Client: The target is ester cyclase: MSEENKAIVRRWLEDGLNARNLAIIDELFAPDYANHSPRLGVVGREYTALETAEFFVAFPDWRTTIDDVIAEGEKVVVRRTVQGTYTGEVQGAPVPPTGKLVTFTIWEMFRVSDGKIVERWAIHDFQQQISAK

The starting antibody Fv, numbered sequentially along each chain, is: VH: DVQLQESGPSLVKPSQTLSLTCSVTGDSFIDEAWSWIRKFPGNRLEYMGYVYSEEKSYYNPSLKSRISITRDTSKNQYYLDLNSVTTEDTATYYCANFSLQYWGQGTLVTVSA VL: DIVLTQSPATLSVTPGNSVSLSCRASQSVTALLHWYQQKSHESPRLLIKFAKYLNSGIPSRFSGSGSGTDFTLSINSVETEDFGMYFCQQSGKRPYTFGGGTKLEIK

Structure prediction before any mutation:
């Protein structure tokens, strides 16, 4: 159960994000998926796909490296490093594209129920990293 | 919650610099970007720019080199300077956070000889 | 700059009826389109963010739809406090821009 939940999350990160395969969202995420954004409130799969596609344009060489994965019950916690060259617009980011390599960390928790990702919470330091450079 | 208040002169003469202050109270936004927007007579809104770090700002190209937006994080204050004003700069000036969720009350600035 | 064209410029409605306000972008802003209400002597109030997400405290009679270039704000069963100006605003490309507004007034 915990290992199956980790595998689902790893599959999203590697086969979805790193492979730029957004069609996998329909397979891995529940229709009522809730992503808890502090700025936006709860957003669903449609916004997640849109935001991800825009990140791929903004960072053509975007890649995430999984640093840690810990699971208990339905919860899966990931610490991961994201790297990419900031060349396109990132929506909601005050810093305009710098053309420079950006490296930042995401801490996120997923809730996985019945083999589907149903909830997410995250913290990242993207804004701090692009503001410092 | 967050409260914003613009302050500064209500009347400025042509060719002078328009200077406004935005004071922010409530939740901490120390790492947030802060925007200035103005509304002209006739209901046209213009996004002027924002400050996003102590040394970095973004400015609407329409304002060219006339605009400066700066911050003082120790006072939780943000500033607008608009140089070489003309009567066409007469507007209600608003400060707001970057996502434009929180707005000040606005201050009418008239540019007149 | 991305031009946002709002229509109609003025919309007269009897309270209790429903209305839709249009905003058209000169190029795609994806879903990065936001809606504001401004009543006389007040600051703009964020209603809808990212085309369709209600801001906190906004009544559910407000809704938004669209993506790309064509966007709609809908108000089901207009109430007397809804009269005023409505603006769309895009954050898809700098400089961010506003539409010219739609005035919602009593019929």
């Amino acid at each position: 159960m915990s290992e199956e939940n980790k595998a689902i999350v790893r599959r999203w990160l590697e086969d979805g994000l790193n492979a730029r395969n957004l069609a996998i969202i329909d397979e891995l995420f529940a229709p009522d998926y809730a992503n808890h954004s502090p700025r936006l409130g709860v957003v669903g799969r449609e916004y997640t796909a849109l935001e991800t596609a825009e990140f791929f344009v903004a960072f053509p060489d975007w890649r995430t490296t999984i640093d840690d994965v810990i699971a208990e019950g339905e919860k899966v916690v990931v610490r991961r490093t994201v790297q990419g060259t900031y060349t396109g617009e990132v929506q909601g980011a005050p810093v305009p594209p710098t053309g420079k390599l950006v490296t930042f960390t995401i801490w996120e928790m997923f809730r996985v129920s019945d083999g589907k990702i149903v909830e997410r919470w995250a913290i990242h330091d993207f804004q701090q990293q692009i503001s410092a450079k | 919650d967050v409260q914003l208040q613009e302050s500064g002169p209500s009347l400025v003469k042509p060719s002078q610099t328009l200077s406004l202050t935005c004071s922010v109270t409530g939740d901490s936004f120390i790492d947030e970007a802060w925007s200035w927007i103005r509304k002209f007579p006739g209901n046209r809104l213009e996004y002027m720019g924002y400050v996003y770090s102590e040394e970095k700002s973004y400015y609407n190209p329409s304002l060219k080199s006339r605009i400066s937006i700066t911050r003082d994080t120790s006072k939780n204050q943000y500033y607008l300077d608009l140089n070489s004003v003309t009567t066409e700069d007469t507007a209600t000036y608003y400060c707001a956070n970057f996502s434009l969720q929180y707005w000040g009350q606005g201050t009418l600035v008239t540019v007149s000889a | 700059d991305i031009v946002l064209t709002q229509s109609p410029a003025t919309l007269s409605v009897t309270p209790g009826n429903s209305v839709s306000l249009s905003c058209r972008a000169s190029q795609s802003v994806t879903a990065l389109l936001h809606w504001y209400q401004q009543k006389s002597h007040e600051s703009p109030r964020l209603l809808i963010k990212f085309a369709k997400y209600l801001n906190s405290g906004i009544p559910s009679r407000f809704s938004g739809s669209g993506s790309g270039t064509d966007f709609t704000l809908s108000i089901n069963s207009v109430e007397t406090e809804d009269f005023g100006m409505y603006f769309c605003q895009q954050s898809g490309k700098r400089p961010y821009t506003f539409g010219g507004g739609t005035k919602l007034e009593i019929k």

Consultant: All structures and outcomes here are model predictions, and none has been tested experimentally.

Client: Heavy F98 rests against target G92, A93 and P94. Does heavy F98Y make a better or a worse binder?

Consultant: A worse one, by prediction, and the model cannot place it reliably. Tyrosine adds only a hydroxyl, so this spot may lack the room or a partner for a polar group.

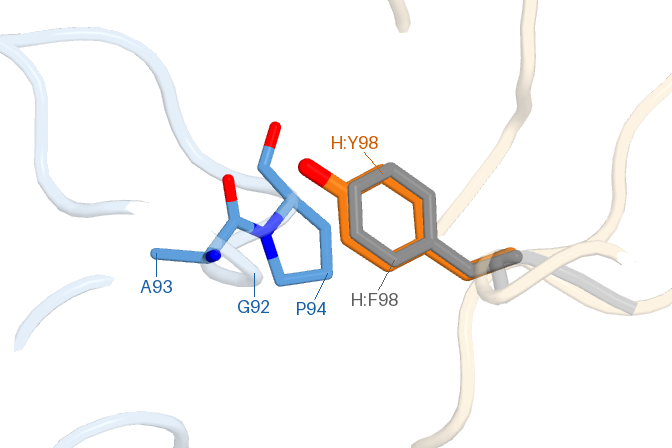
Heavy F98Y overlaid on the incumbent's pose, with the old side chain gray, the new one orange and target G92, A93 and P94 blue. In every panel, a dashed line is a polar contact in that particular model; only those that persist from model to model count as bonds in the text.

Client: I'm tempted to drop heavy F98S, which removes the ring from those same residues. Would I miss a better binder?

Consultant: No, predicted binding declines, with no dependable pose. Serine is probably too small and polar to cover that stretch of target loop.

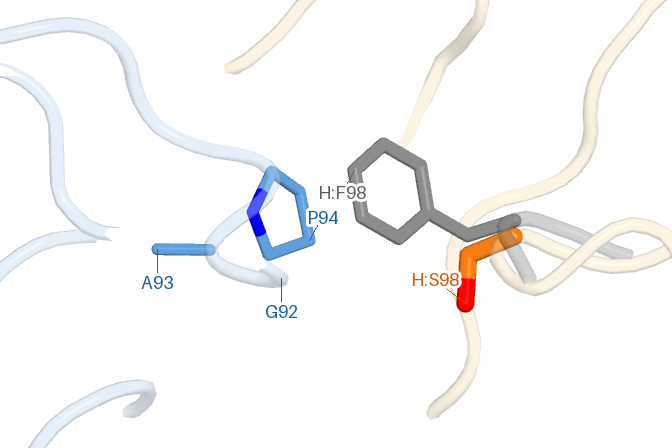
Heavy F98S overlaid on the incumbent's pose beside target G92, A93 and P94.

Client: Light T30 touches target L50 and hydrogen-bonds to E54. Light R94 forms a salt bridge with target E89, bonds to the backbone of A93 and P94, and touches P96. What is the impact of light T30Y with light R94I?

Consultant: Negative, the model suggests, and the new contacts are uncertain. Isoleucine cannot make arginine's polar bonds, and tyrosine may crowd the target helix, but either replacement could be responsible.

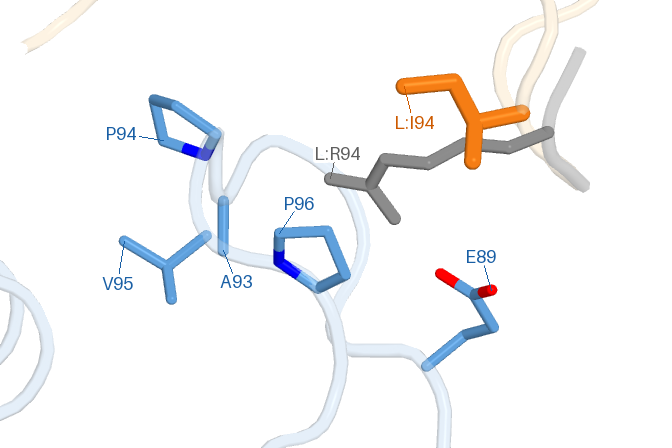
Light R94I overlaid on the incumbent's pose near target E89 and A93 through P96.

Client: Heavy F98 covers target G92 through P94, while light K52 pairs with target E46. Does heavy F98I with light K52R tighten or loosen the modelled complex?

Consultant: It loosens it, leaving no trustworthy arrangement. Arginine keeps the positive charge, so I suspect branched isoleucine is a poor substitute for a flat ring, though the pair cannot prove that.

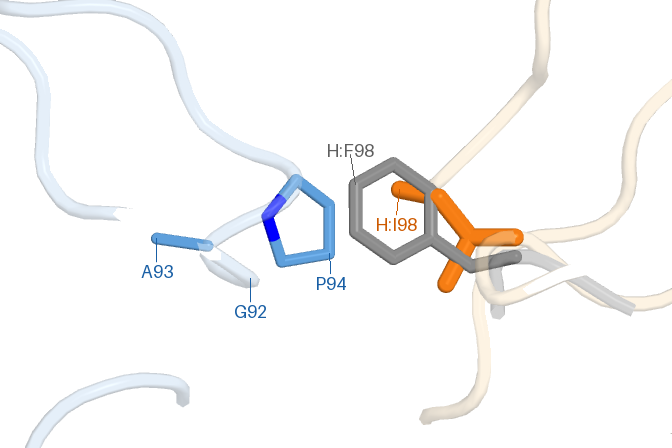
Heavy F98I overlaid on the incumbent's pose beside target G92, A93 and P94.

Client: Light T30 meets target L50 and E54, and light K49, in the framework, bonds to the backbone of target R39. Pick the word for binding with light T30M and K49F: stronger or weaker?

Consultant: Weaker, as predicted, and the placement is unresolved. Both new side chains are nonpolar, so losing the hydrogen bonds is a plausible cause.

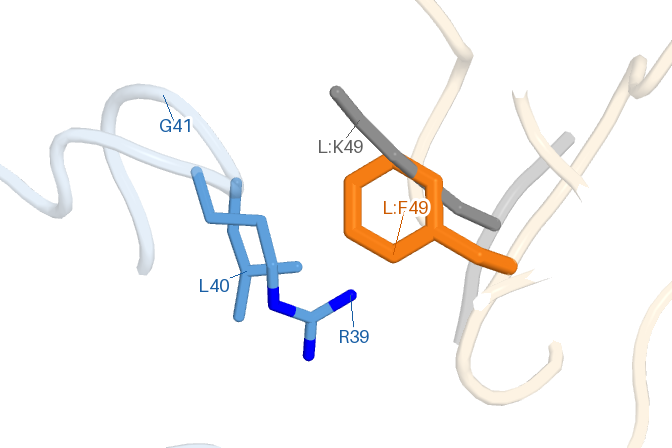
Light K49F with target R39, L40 and G41.

Client: Heavy Y52, in CDR-H2, lies against target P94, V95 and P96. Is heavy Y52Q a gain or a loss?

Consultant: Seemingly a loss in computed binding, without a settled pose. Proline and valine offer a nonpolar surface that likely suits an aromatic ring better than a flexible amide.

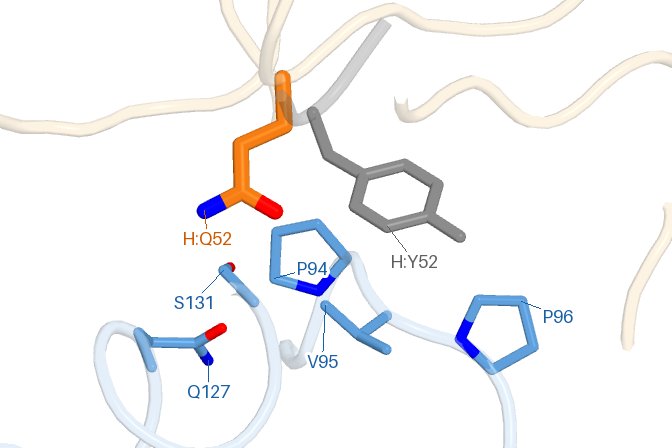
Heavy Y52Q overlaid on the incumbent's pose near target P94, V95, P96, Q127 and S131.

Client: Light A31 touches target L50, and heavy F98 sits on target G92 through P94. Does heavy F98Q with light A31Q give a better or a worse binder?

Consultant: A worse one in the model, with no reliable contacts to inspect. Losing the heavy F98 ring may be enough to explain it, although glutamine could also be too bulky at light 31. The starting design remains the incumbent.

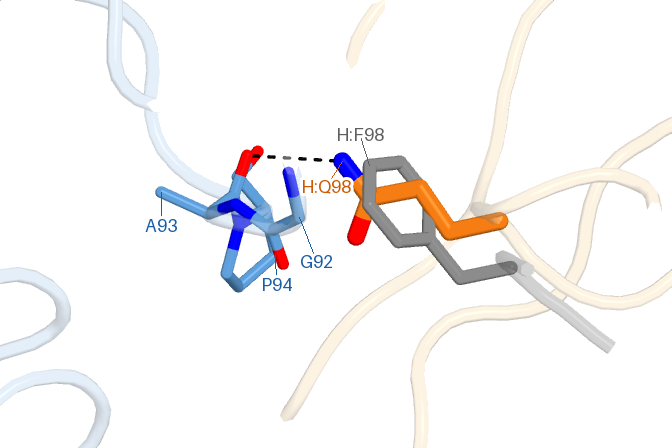
Heavy F98Q with target G92, A93 and P94.

Client: Light L32, in CDR-L1, leans on target E54 and Q91. Would dropping light L32R mean missing a better binder?

Consultant: Yes, keep it; it is predicted to bind better and becomes the incumbent. The arginine still touches target Q91 and adds a salt bridge to E54, while light S91 gains a hydrogen bond to target Q91. A positive charge probably complements that acidic helix position as leucine cannot.

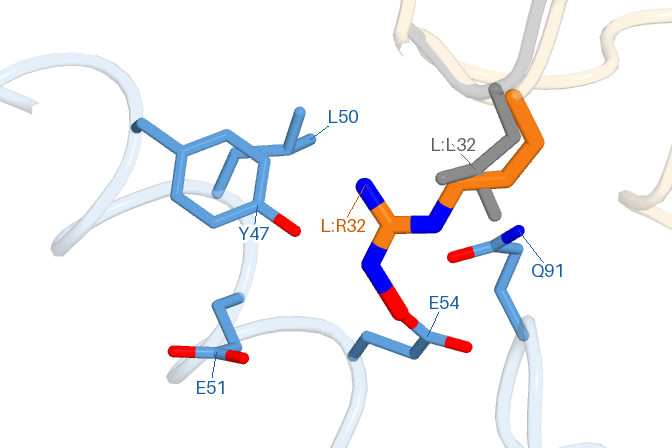
Light L32R with target Y47, L50, E51, E54 and Q91.

Client: Heavy K56 only grazes target A132, and heavy S99 has no consistent partner. How would you describe the impact of heavy K56I with S99D?

Consultant: Strongly positive, by prediction, so both join light R32 in the incumbent. Heavy I56 settles against target V95, and heavy D99 forms a salt bridge with target R39 and touches L40.

The pose also shifts. Heavy Y52 trades target P96 for S131, light T30 gains contact with target L50, and light Y53 bonds to the backbone of target G44. Light K49 and F50 lose their contacts with target R39. Two nearly idle positions now have chemically suitable partners, which likely helps, but I cannot divide the credit.

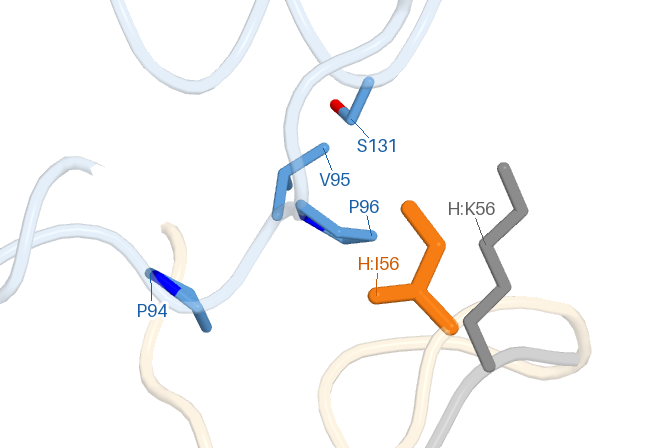
Heavy K56I, with the earlier binder overlaid on the new pose, near target P94, V95, P96 and S131.

Client: Heavy Y52 now touches target P94, V95 and S131. Light R32 bridges to target E54 and touches L50 and Q91. Does heavy Y52N with light R32T tighten or loosen the modelled complex?

Consultant: It loosens it greatly, and no convincing pose emerges. The shorter side chains presumably give up aromatic packing and the salt bridge at once.

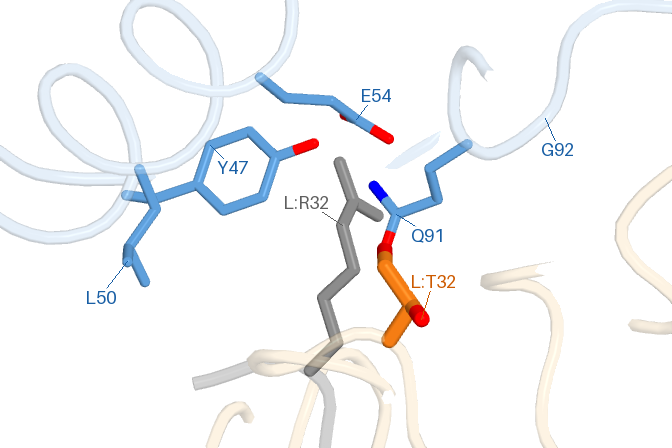
Light R32T with target Y47, L50, E54, Q91 and G92.

Client: Light R32F alone puts a ring in place of that partner of target E54. Stronger or weaker?

Consultant: Weaker predicted binding. Phenylalanine still touches target E54 and Q91, but the salt bridge is gone. Light S91 gains a bond to target Q91, while heavy Y52 loses target S131 and light Y53 loses its bonds to target E46. Taken with the leucine result, this suggests that charge matters here beyond bulk.

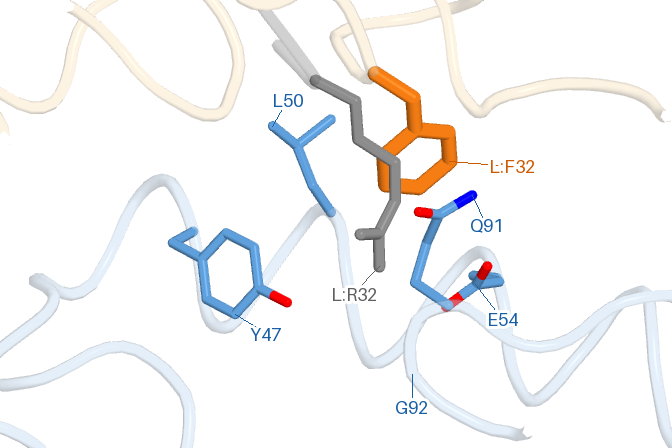
Light R32F with target Y47, L50, E54, Q91 and G92.

Client: Heavy Y50 presses on target P94 and bonds to its backbone. Light Y53 lies along target V43, G44 and Y47, with hydrogen bonds to G44, E46 and Y47. Is heavy Y50M with light Y53K a gain or a loss?

Consultant: Seemingly a large loss in predicted binding, with the geometry left uncertain. Methionine cannot reproduce tyrosine's bond to target P94, which may matter, but the lysine's share is unknown.

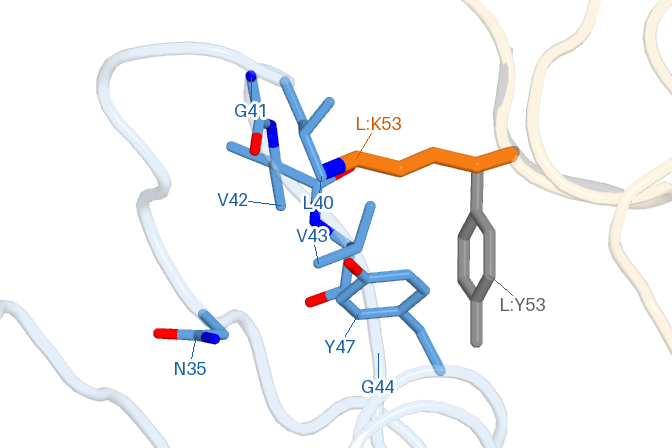
Light Y53K overlaid on the incumbent's pose near target N35, L40 through G44, and Y47.

Client: Heavy Y50 holds target P94, and heavy I56 touches neighbouring target V95. Does heavy Y50Q with I56S make a better or a worse binder?

Consultant: A far worse one, according to the model, which finds no firm placement. Together these polar replacements probably strip much of the nonpolar cover from that loop.

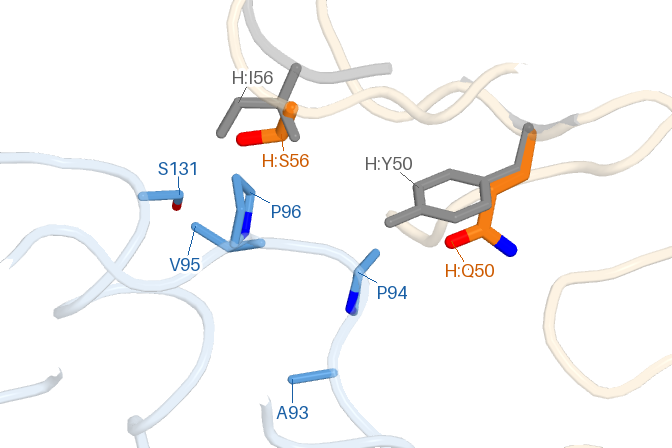
Heavy I56S and Y50Q overlaid on the incumbent's pose near target A93 through P96 and S131.

Client: Heavy Y50 and F98 both meet target P94, with the latter also covering target G92 and A93. If I drop the design with heavy Y50V and F98E, do I miss a better binder?

Consultant: No, drop it; computed binding falls sharply. Heavy V50 makes no lasting contact, and heavy E98 only brushes target R39 and P94. Heavy A33 also loses target P94, heavy Y52 loses target S131, and light R32 loses target Q91. The aromatic cradle around the proline appears to come apart.

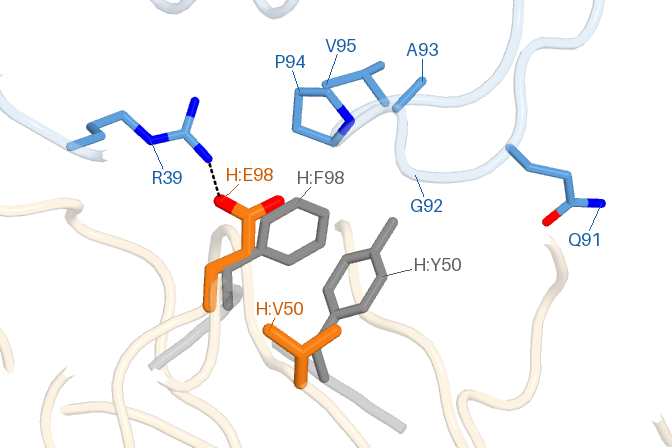
Heavy F98E and Y50V with target R39 and Q91 through V95.

Client: Light Y53 has its contacts with target V43, G44, E46 and Y47. Light R94 pairs with target E89 and bonds to the backbone of A93. What impact does light Y53T with R94K have?

Consultant: Positive, most likely; predicted binding improves, and this design becomes the incumbent. Yet light T53 scarcely reaches target V42, light K94 has no stable partner, and light T30 loses target L50. The contacts do not explain the gain, and neither replacement is assessed alone.

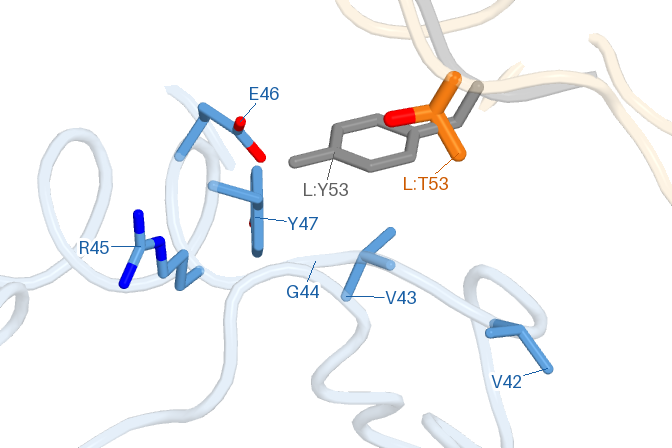
Light Y53T with target V42 through Y47.

Client: Heavy D99 bridges to target R39 and touches L40, while light K93 just skims target Q91. Does heavy D99T with light K93R tighten or loosen the complex?

Consultant: Neither; modelled binding is about the same, so the incumbent stays. Heavy T99 keeps target L40 and bonds to the backbone of R39, and light R93 remains marginal. The backbone of heavy D31 gains a bond to target R39, while heavy Q101 loses one to target L40. The new hydrogen bonds may offset the lost salt bridge.

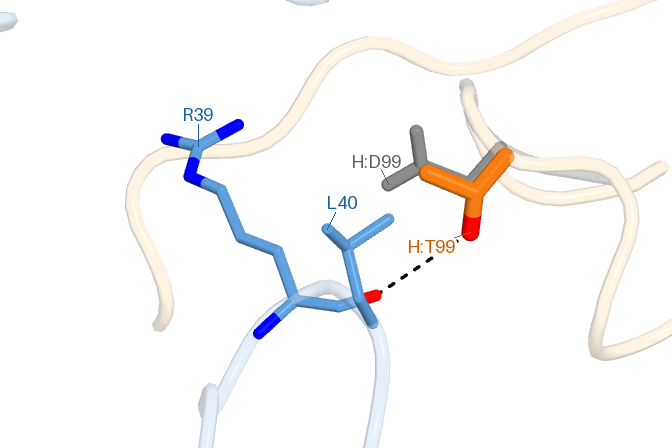
Heavy D99T with target R39 and L40.

Client: Light G92, in CDR-L3, hardly meets target Q91. Is binding with light G92A stronger or weaker?

Consultant: Neither; it is predicted to be about equal, and the replacement is not carried forward. The backbone of light A92 bonds to target Q91, and light F50 picks up target L50, but these additions apparently count for little.

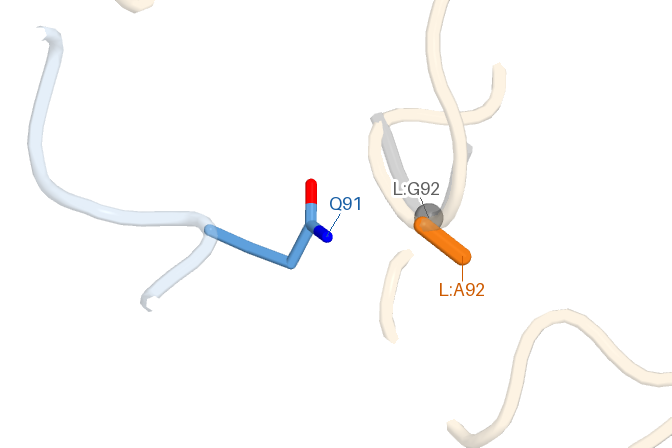
Light G92A with target Q91.

Client: Which design comes out best overall?

Consultant: The one carrying heavy K56I and S99D with light L32R, Y53T and R94K. It has a confidently modelled interface and is predicted to bind far better than the start.

Its sequence is: VH: DVQLQESGPSLVKPSQTLSLTCSVTGDSFIDEAWSWIRKFPGNRLEYMGYVYSEEISYYNPSLKSRISITRDTSKNQYYLDLNSVTTEDTATYYCANFDLQYWGQGTLVTVSA VL: DIVLTQSPATLSVTPGNSVSLSCRASQSVTARLHWYQQKSHESPRLLIKFAKTLNSGIPSRFSGSGSGTDFTLSINSVETEDFGMYFCQQSGKKPYTFGGGTKLEIK

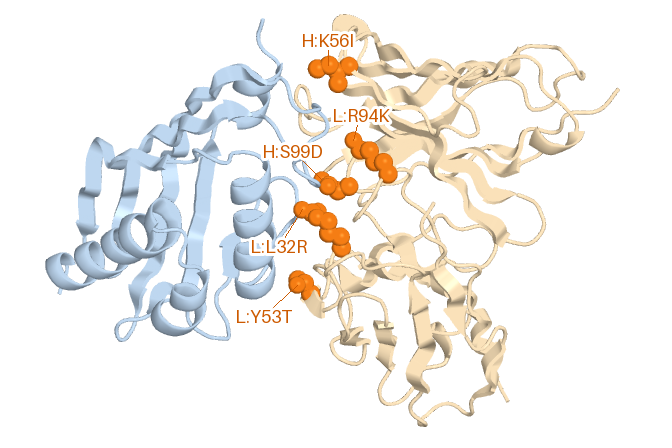
The whole final complex, with the target pale blue, the binder pale orange and side chains that differ from the start as orange spheres.

Client: What does this target want from a binder?

Consultant: The predictions favor nonpolar cover over the target loop from G92 to V95. Heavy Y50, Y52 and F98 surround target P94 alongside small heavy A33, and heavy I56 meets target V95. They also favor arginine at light 32, facing target E54. At heavy 99, beside target R39 and L40, aspartate serves, and threonine looks comparable in the one pairing available.

Around that core, light F50 rests on target L40, V43 and Y47, light K49 and heavy Q101 bond to the backbone of target L40, and heavy D31 bonds to target Q128, though no design isolates their contributions. Light 53 and 94 do better as threonine and lysine together despite losing contacts, so a well-connected residue is not necessarily a required one.

The predictions argue against uncharged residues at light 32 and against giving up the heavy-chain rings around target P94. At heavy 98, even an added hydroxyl is expected to weaken binding.